A phenylalanine on one of the target's helices lay among the hydrophobic side chains of an 86-residue minibinder. The target was a SAM-dependent methyltransferase from Prevotella sp. CAG:891, or possibly one domain of it. Nothing was measured at the bench: every structure and every effect was a computed prediction.

Target: MKESISRTLRWLRRFRHRQGYGIHSPFAFNLVTGVIYEKGEYYAYDKLKALYLRQRPALRWKDCKLLFRLANFQHPERACLLGIAPEDTLYAFLKAGSQHTAYTCGESVLASATGRYDLLVVSGDWESQSAHFLPYLRPGGLLIVIGLNNRQRKQAWQALLQAPQAQVSFDLYDFGLICYRPDLQRQHYLINYR

Starting binder: DEDEDEDEDGNPNRPQRTRKQRRLRRAFRKFFWEVLEKYQDRMTEAQKAEFFQILMDILETVDKGLDKAKIAALLERLAALVREVQ

Folding the sequences together gives this model.
Amino acid sequence: MKESISRTLRWLRRFRHRQGYGIHSPFAFNLVTGVIYEKGEYYAYDKLKALYLRQRPALRWKDCKLLFRLANFQHPERACLLGIAPEDTLYAFLKAGSQHTAYTCGESVLASATGRYDLLVVSGDWESQSAHFLPYLRPGGLLIVIGLNNRQRKQAWQALLQAPQAQVSFDLYDFGLICYRPDLQRQHYLINYR
Amino acid sequence: DEDEDEDEDGNPNRPQRTRKQRRLRRAFRKFFWEVLEKYQDRMTEAQKAEFFQILMDILETVDKGLDKAKIAALLERLAALVREVQ
């Protein structure tokens, strides 16, 4: 694994020590304002809407669109999808958002992972393996948790938020986002996402 | 931002907006980022939520037509929030 953590730290040291700039990054700001709250219609949505209406997934149309936008924002080289099979509607939305990504699909991160990932998306019965998720993220990686809808999942989510890799996190009520950014101070956002 | 020959229409990974809408949205997002950068360490989680709601309402107003009275009211809400965290 090449040292993306080292590269990020070296960039921050050089950039900021010279100019007196703070260590603040617009990363969280851009994610909220440009991805989570984006109301604009992407050109890809027309085809995806037809698919959504045919397959009738459990997630709302707006939630499937958010997955598209998150994948598009992240531009992952490597992604791991747990509880999402290649025939699932959610896979189609993620792939449409980032078509050049190498996707690994499976049920268990321990059984399925081949190294570390820029994007990890988990659905289904994810909570029992959640302690293993964040070590499989590359620096700059994004974890998307689909389903915070019961007490056990909310408890597992709270434990994830306490992990040292959870520098920037977003609670969207039914979804959880954790960004592994060792270059940023701990920040947690409660987002009015409906 | 007079680039009429650099239109990216039809890109499946881009939102559909006019050049004026993109420019106004960029200006408001830049301004709100500058406010957040200055005051974010003094904000509670509830205050951050209100901050983002104000911005999103402004951006929605830009997308639906430039209602200056509504934008002015939203900027007053921002000013009130900033006064609370000073």
């Amino acid at each position: 694994m090449k040292e993306s953590i080292s590269r990020t730290l070296r960039w921050l040291r050089r950039f900021r020590h010279r100019q007196g700039y703070g260590i603040h990054s617009p990363f969280a700001f851009n994610l909220v304002t440009g991805v989570i709250y984006e109301k604009g219609e992407y050109y890809a949505y027309d085809k995806l809407k037809a698919l959504y209406l045919r397959q009738r997934p459990a997630l709302r149309w707006k939630d499937c669109k958010l997955l598209f936008r998150l994948a598009n924002f992240q531009h992952p080289e490597r992604a791991c999808l747990l509880g999402i099979a290649p025939e699932d509607t959610l896979y189609a939305f993620l792939k449409a958002g980032s078509q050049h990504t190498a996707y690994t699909c499976g049920e268990s991160v321990l059984a399925s992972a081949t190294g570390r990932y820029d994007l990890l998306v988990v659905s289904g019965d994810w909570e029992s393996q959640s302690a293993h998720f964040l070590p499989y993220l590359r620096p700059g990686g994004l974890l998307i948790v689909i389903g915070l809808n019961n007490r056990q999942r909310k408890q597992a989510w709270q434990a994830l938020l306490q992990a040292p890799q959870a520098q920037v996190s977003f609670d969207l009520y039914d979804f959880g986002l954790i960004c592994y950014r060792p270059d940023l101070q701990r920040q947690h956002y409660l987002i009015n996402y409906r | 931002d007079e680039d009429e020959d650099e239109d990216e229409d039809g890109n499946p990974n881009r939102p559909q907006r006019t050049r004026k809408q993109r420019r106004l949205r960029r200006a408001f997002r830049k301004f709100f980022w500058e406010v957040l950068e200055k005051y974010q360490d003094r904000m509670t989680e509830a205050q951050k939520a209100e901050f983002f709601q104000i911005l999103m309402d402004i951006l929605e107003t830009v997308d639906k037509g430039l209602d200056k009275a509504k934008i002015a009211a939203l900027l007053e809400r921002l000013a009130a929030l900033v006064r609370e965290v000073q």

That phenylalanine, F29, met W33 and L36 from the binder's first helix and F52 and L55 from its second. The binder's N-terminal loop ran along target residues G40 to A44. Each mutant was made from, and compared with, the best design so far, called the baseline.

## Mutant 1: R17Y, W33F, F52V

These changes were expected to hurt, and the baseline stood. Binder Y17 traded a salt bridge with target E38 for hydrogen bonds and packing at E38 and G40. The smaller F33 lost target H24, while V52 no longer reached target F29 or T33. Any of these losses could have been responsible.

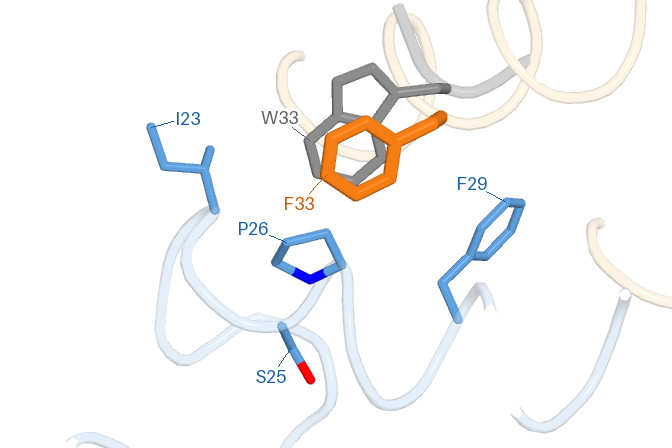
W33F near target I23, S25, P26 and F29, with the old binder laid onto the new pose, the old side chain gray, the new one orange and target residues blue. Only one of the repeated predictions is pictured each time, with dashes for its possible hydrogen bonds; the discussion ignores those that don't recur across predictions.

## Mutant 2: P15S, Q16K

The pair was expected to help and became the baseline. Binder S15 kept target Y42 but let go of G40. K16 preserved the backbone hydrogen bond to target E41, added packing on Y42 and formed a salt bridge with D46. Binder N13 gained hydrogen bonds to target N72 and the backbone of A96 and G97, while binder R29 lost its bond to target T33. The new charge pair and a loop freed of a proline were both plausible contributors.

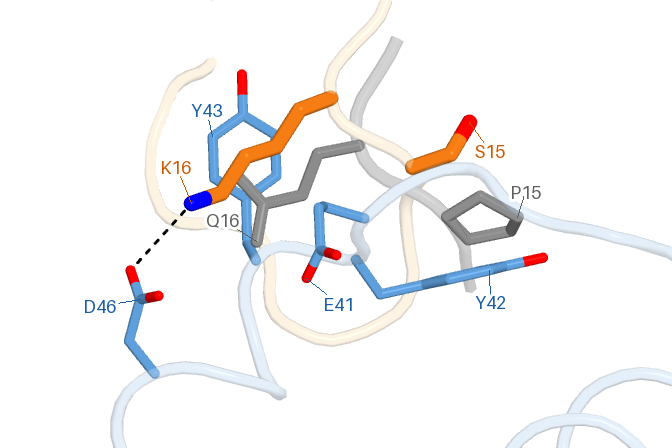
Q16K and P15S beside target E41, Y42, Y43 and D46, with the old binder laid onto the new pose.

## Mutant 3: R14L, K48I, L55Y

Expected to help, all three changes were carried forward. Binder L14 retained the backbone hydrogen bond to target Y43 and added packing on Y42 and F68. In the second helix, I48 settled against target Y21, which lysine had only grazed, and Y55 kept leucine's partners, target F29 and T33. Binder R29 also engaged target F29 and N30, though N13 lost a hydrogen bond to N72. Replacing charges with nonpolar groups beside aromatic rings may have explained the gain.

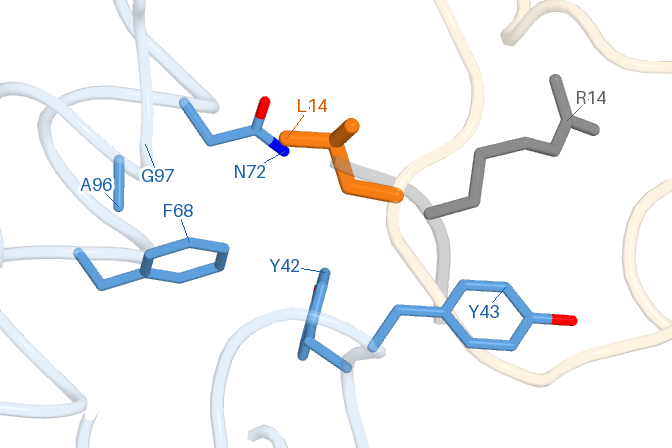
R14L among target Y42, Y43, F68 and N72.

## Mutant 4: R29E

This charge reversal was expected to hurt and was dropped. Like arginine, the binder's glutamate lay against target F29 and N30 and hydrogen-bonded to N30. The contacts did not explain the result.

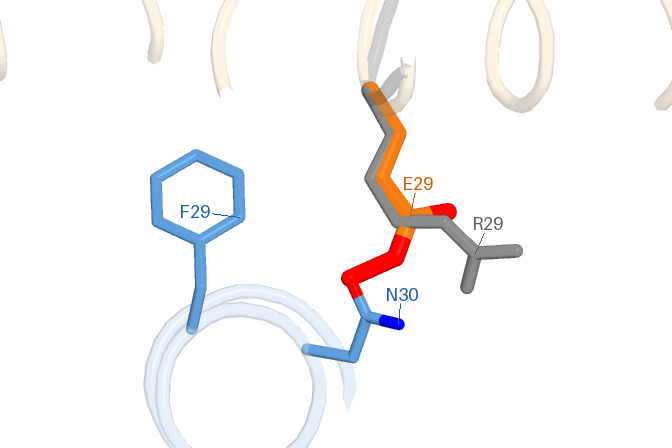
R29E beside target F29 and N30.

## Mutant 5: R25Y

Little difference was expected, so arginine stayed. The binder's first helix gave up a salt bridge to target E38, and tyrosine merely brushed T33, G34 and E38. That bridge appeared dispensable, perhaps because binder R17 also paired with E38.

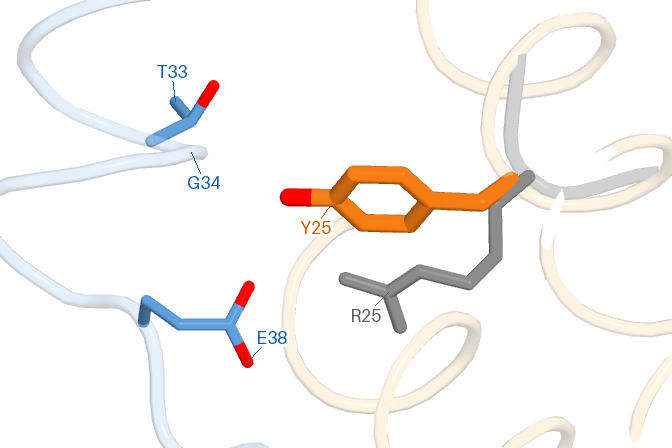
R25Y near target T33, G34 and E38.

## Mutant 6: W33Y

Tyrosine was expected to hurt here, and tryptophan was retained. In the baseline, the binder's indole spanned target I23, H24, S25, P26 and F29. Tyrosine covered only the stretch from S25 onward, as phenylalanine had in mutant 1, suggesting that a single ring was too small for this surface.

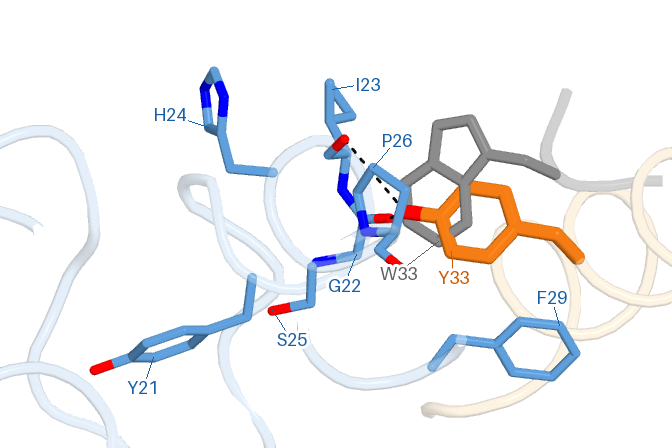
W33Y against target I23, H24, S25, P26 and F29.

## Mutant 7: Q40F

The change was expected to hurt and was not kept. Binder Q40, in the first helix, had hydrogen-bonded to the backbone of target I23. Phenylalanine could not, although it packed on target L12, F15, R16 and I23. The pose shifted, binder R29 lost contacts with target F29 and N30, and binder E45 moved from target Y21 to R13. The added bulk apparently came at the expense of the existing fit.

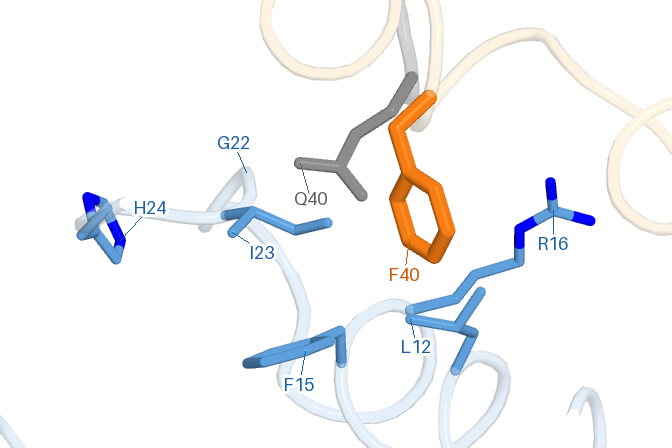
Q40F near target L12, F15, R16 and I23.

## Mutant 8: L36I, Q40E, F52N

Together these were expected to hurt badly, leaving the baseline in place. Binder I36 lost target F29, E40 lost the hydrogen bond to the I23 backbone, and polar N52 gave up the packing on I23, F29 and T33. The pose shifted. Hydrophobic and polar anchors had disappeared at once, so no single change could be blamed.

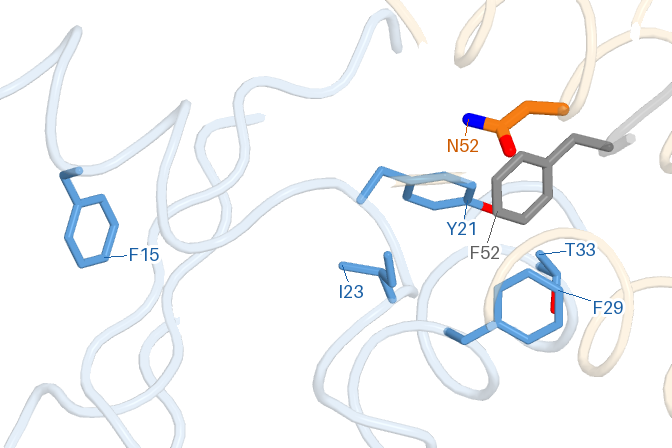
F52N near target Y21, I23, F29 and T33.

## Mutant 9: E60A

The expected effect was neutral, and the baseline was unchanged. Neither glutamate nor alanine at this position in the binder's second helix made steady contact with the target.

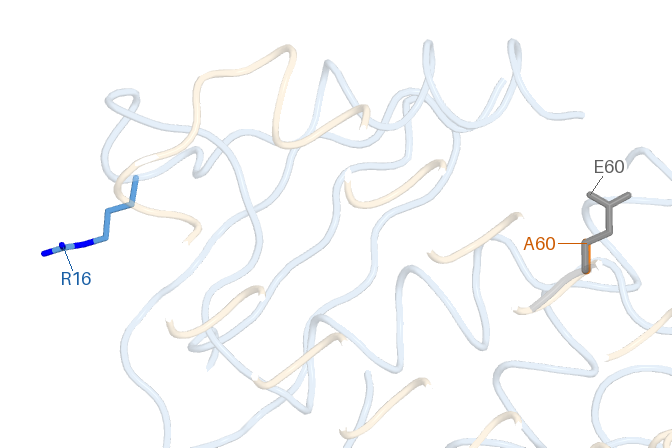
E60A shown with target R16.

## Mutant 10: F51K

Lysine was expected to hurt severely and was discarded. Binder F51 had hardly touched target F29, yet the mutant could not be placed on the target with confidence. The phenylalanine may have supported the packing of the binder's own helices, a job poorly suited to a charged side chain.

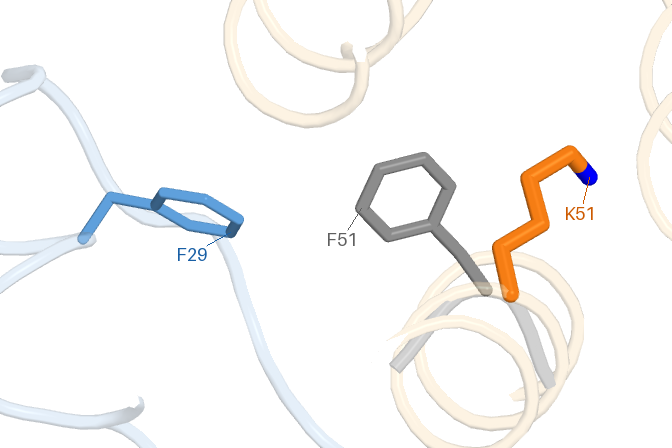
F51K near target F29, with the mutant laid onto the earlier design's pose.

## Mutant 11: F52L

This single change was expected to help, and it set a new baseline. Binder F52 had rested on target I23, F29 and T33. Leucine released T33 but reached W11 and F15, while binder Q40 gained packing on I23 and R29 lost its hydrogen bond to N30. Leucine's branched shape probably fitted this hydrophobic cluster better than a flat ring, while retaining the reach that valine and asparagine lacked.

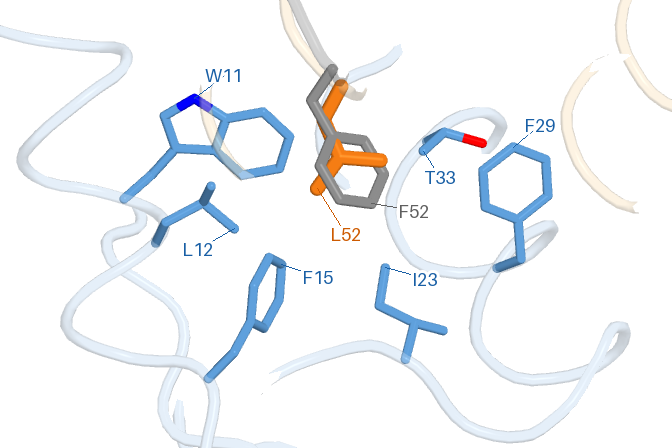
F52L among target W11, F15, I23, F29 and T33.

## Mutant 12: E45M, I48M, L52V

The combination was expected to hurt and was set aside. In the binder's second helix, M45 added target L12 to its contact with Y21, but M48 lost Y21 and only skimmed G22. V52 had no steady partner, as in mutant 1. Withdrawal from the hydrophobic cluster was a likely cost, though it was not tested alone.

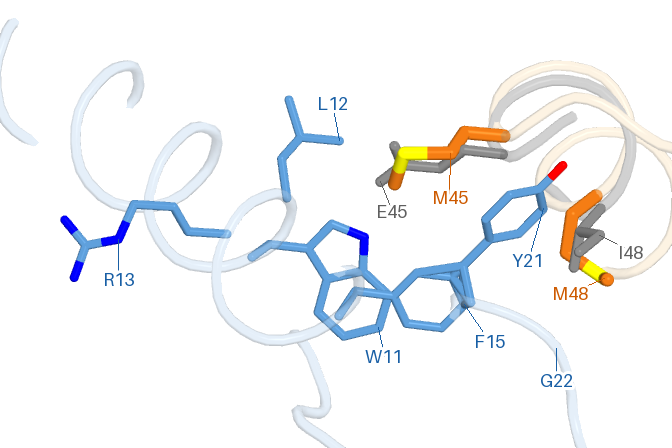
E45M and I48M near target L12, Y21 and G22.

## Mutant 13: L14V, S15V

Two valines in the loop were expected to hurt, and neither was kept. Binder V14 held the backbone bond to target Y43 but lost leucine's packing on Y42, F68, N72 and G97. V15 added contacts with target E38 and G40. The pose shifted, taking binder N11 and P12 off target H75 and moving P12 to A44. Valine may have been too short to anchor the loop at position 14.

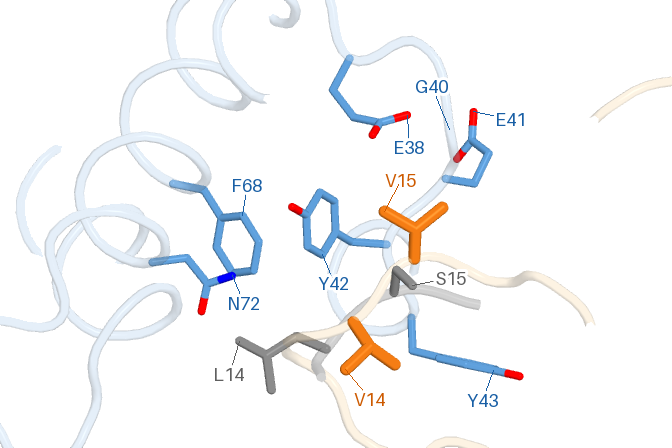
L14V and S15V near target E38, G40, Y42, Y43, F68 and N72.

## Mutant 14: L36R, E50R

These arginines were expected to hurt greatly, so the baseline remained. Binder R36 touched target I23 in place of F29, while position 50 had no steady contact before or after. The pose shifted, and binder N11 and P12 lost their hold around target N72 and H75. A charge in the hydrophobic patch seemed the likelier cause.

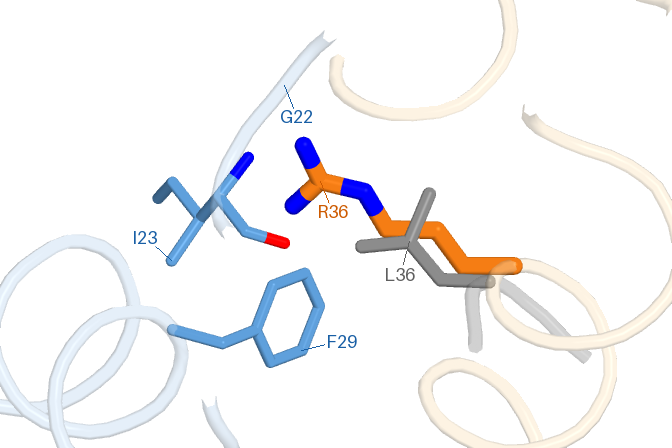
L36R near target G22, I23 and F29.

## Mutant 15: R17K, R29Y, E45M

This set was expected to hurt and went no further. Locally, little was lost: binder K17 kept the salt bridge to target E38, Y29 still lay on target F29 and N30, and M45 added L12 and R13 to Y21. However, binder N11, P12 and L14 lost contacts with target N72, H75 and Y42, respectively. Which change disturbed the loop was unclear.

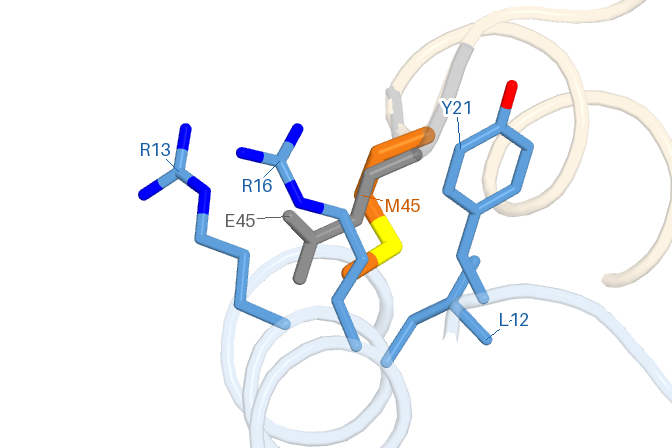
E45M beside target L12, R13 and Y21.

## Mutant 16: F32Q, I48T, Y55W

The three were expected to hurt heavily and were rejected. Binder T48 left target Y21 and G22 for L12. W55 kept target F29 and T33, and position 32 still only grazed F29. Elsewhere, binder Q40 and L52 lost packing on target I23, and binder R29 exchanged F29 packing for a hydrogen bond to N30. The more polar residues may have loosened the hydrophobic face.

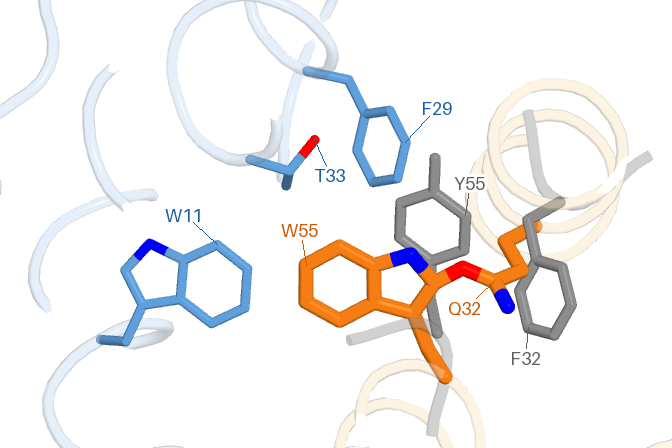
Y55W and F32Q near target W11, F29 and T33.

## Mutant 17: N11H, L36D

This pair was expected to hurt sharply and was not adopted. Binder N11 had hydrogen-bonded to the backbone of target N72 and packed on H75, while L36 had covered target F29. No reliable pose emerged for the mutant. Aspartate beside a nonpolar ring was a plausible cause, but histidine could not be excluded.

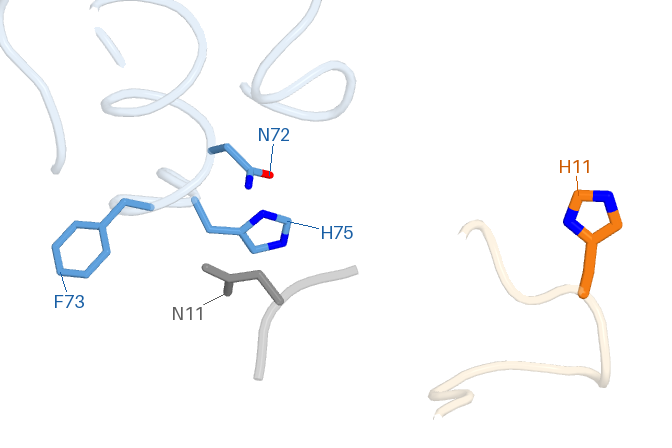
N11H near target N72, F73 and H75, with the mutant laid onto the earlier design's pose.

## The final design

The best design was mutant 11, carrying R14L, P15S, Q16K, K48I, F52L and L55Y. It was predicted to be far better than the start, with a confidently modelled interface.

Final binder: DEDEDEDEDGNPNLSKRTRKQRRLRRAFRKFFWEVLEKYQDRMTEAQIAEFLQIYMDILETVDKGLDKAKIAALLERLAALVREVQ

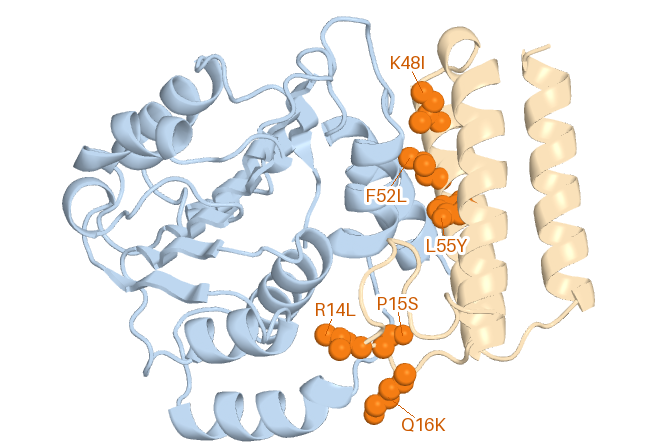
The final complex, with the target pale blue, the binder pale orange and the side chains that differ from the start as orange spheres.

The predictions favored a hydrophobic face around target F29, with tryptophan at binder position 33 and leucine at 52, reaching target W11, F15 and I23. On less direct evidence, they favored leucine at binder position 36, isoleucine at 48 against target Y21, and tyrosine at 55. Glutamine suited position 40, where it could hydrogen-bond to the target's backbone.

In the binder's loop, the favored arrangement combined backbone pairing to target E41 and Y43 with a leucine at 14 against Y42 and F68 and a lysine at 16 facing D46. Binder positions 25 and 60 tolerated the changes tried.

The predictions argued against lysine at binder position 51, glutamate at 29, tyrosine at 33 and phenylalanine at 40. From combined changes only, they also cautioned against a charge at 36, valine at 14, and a short or polar side chain at 52.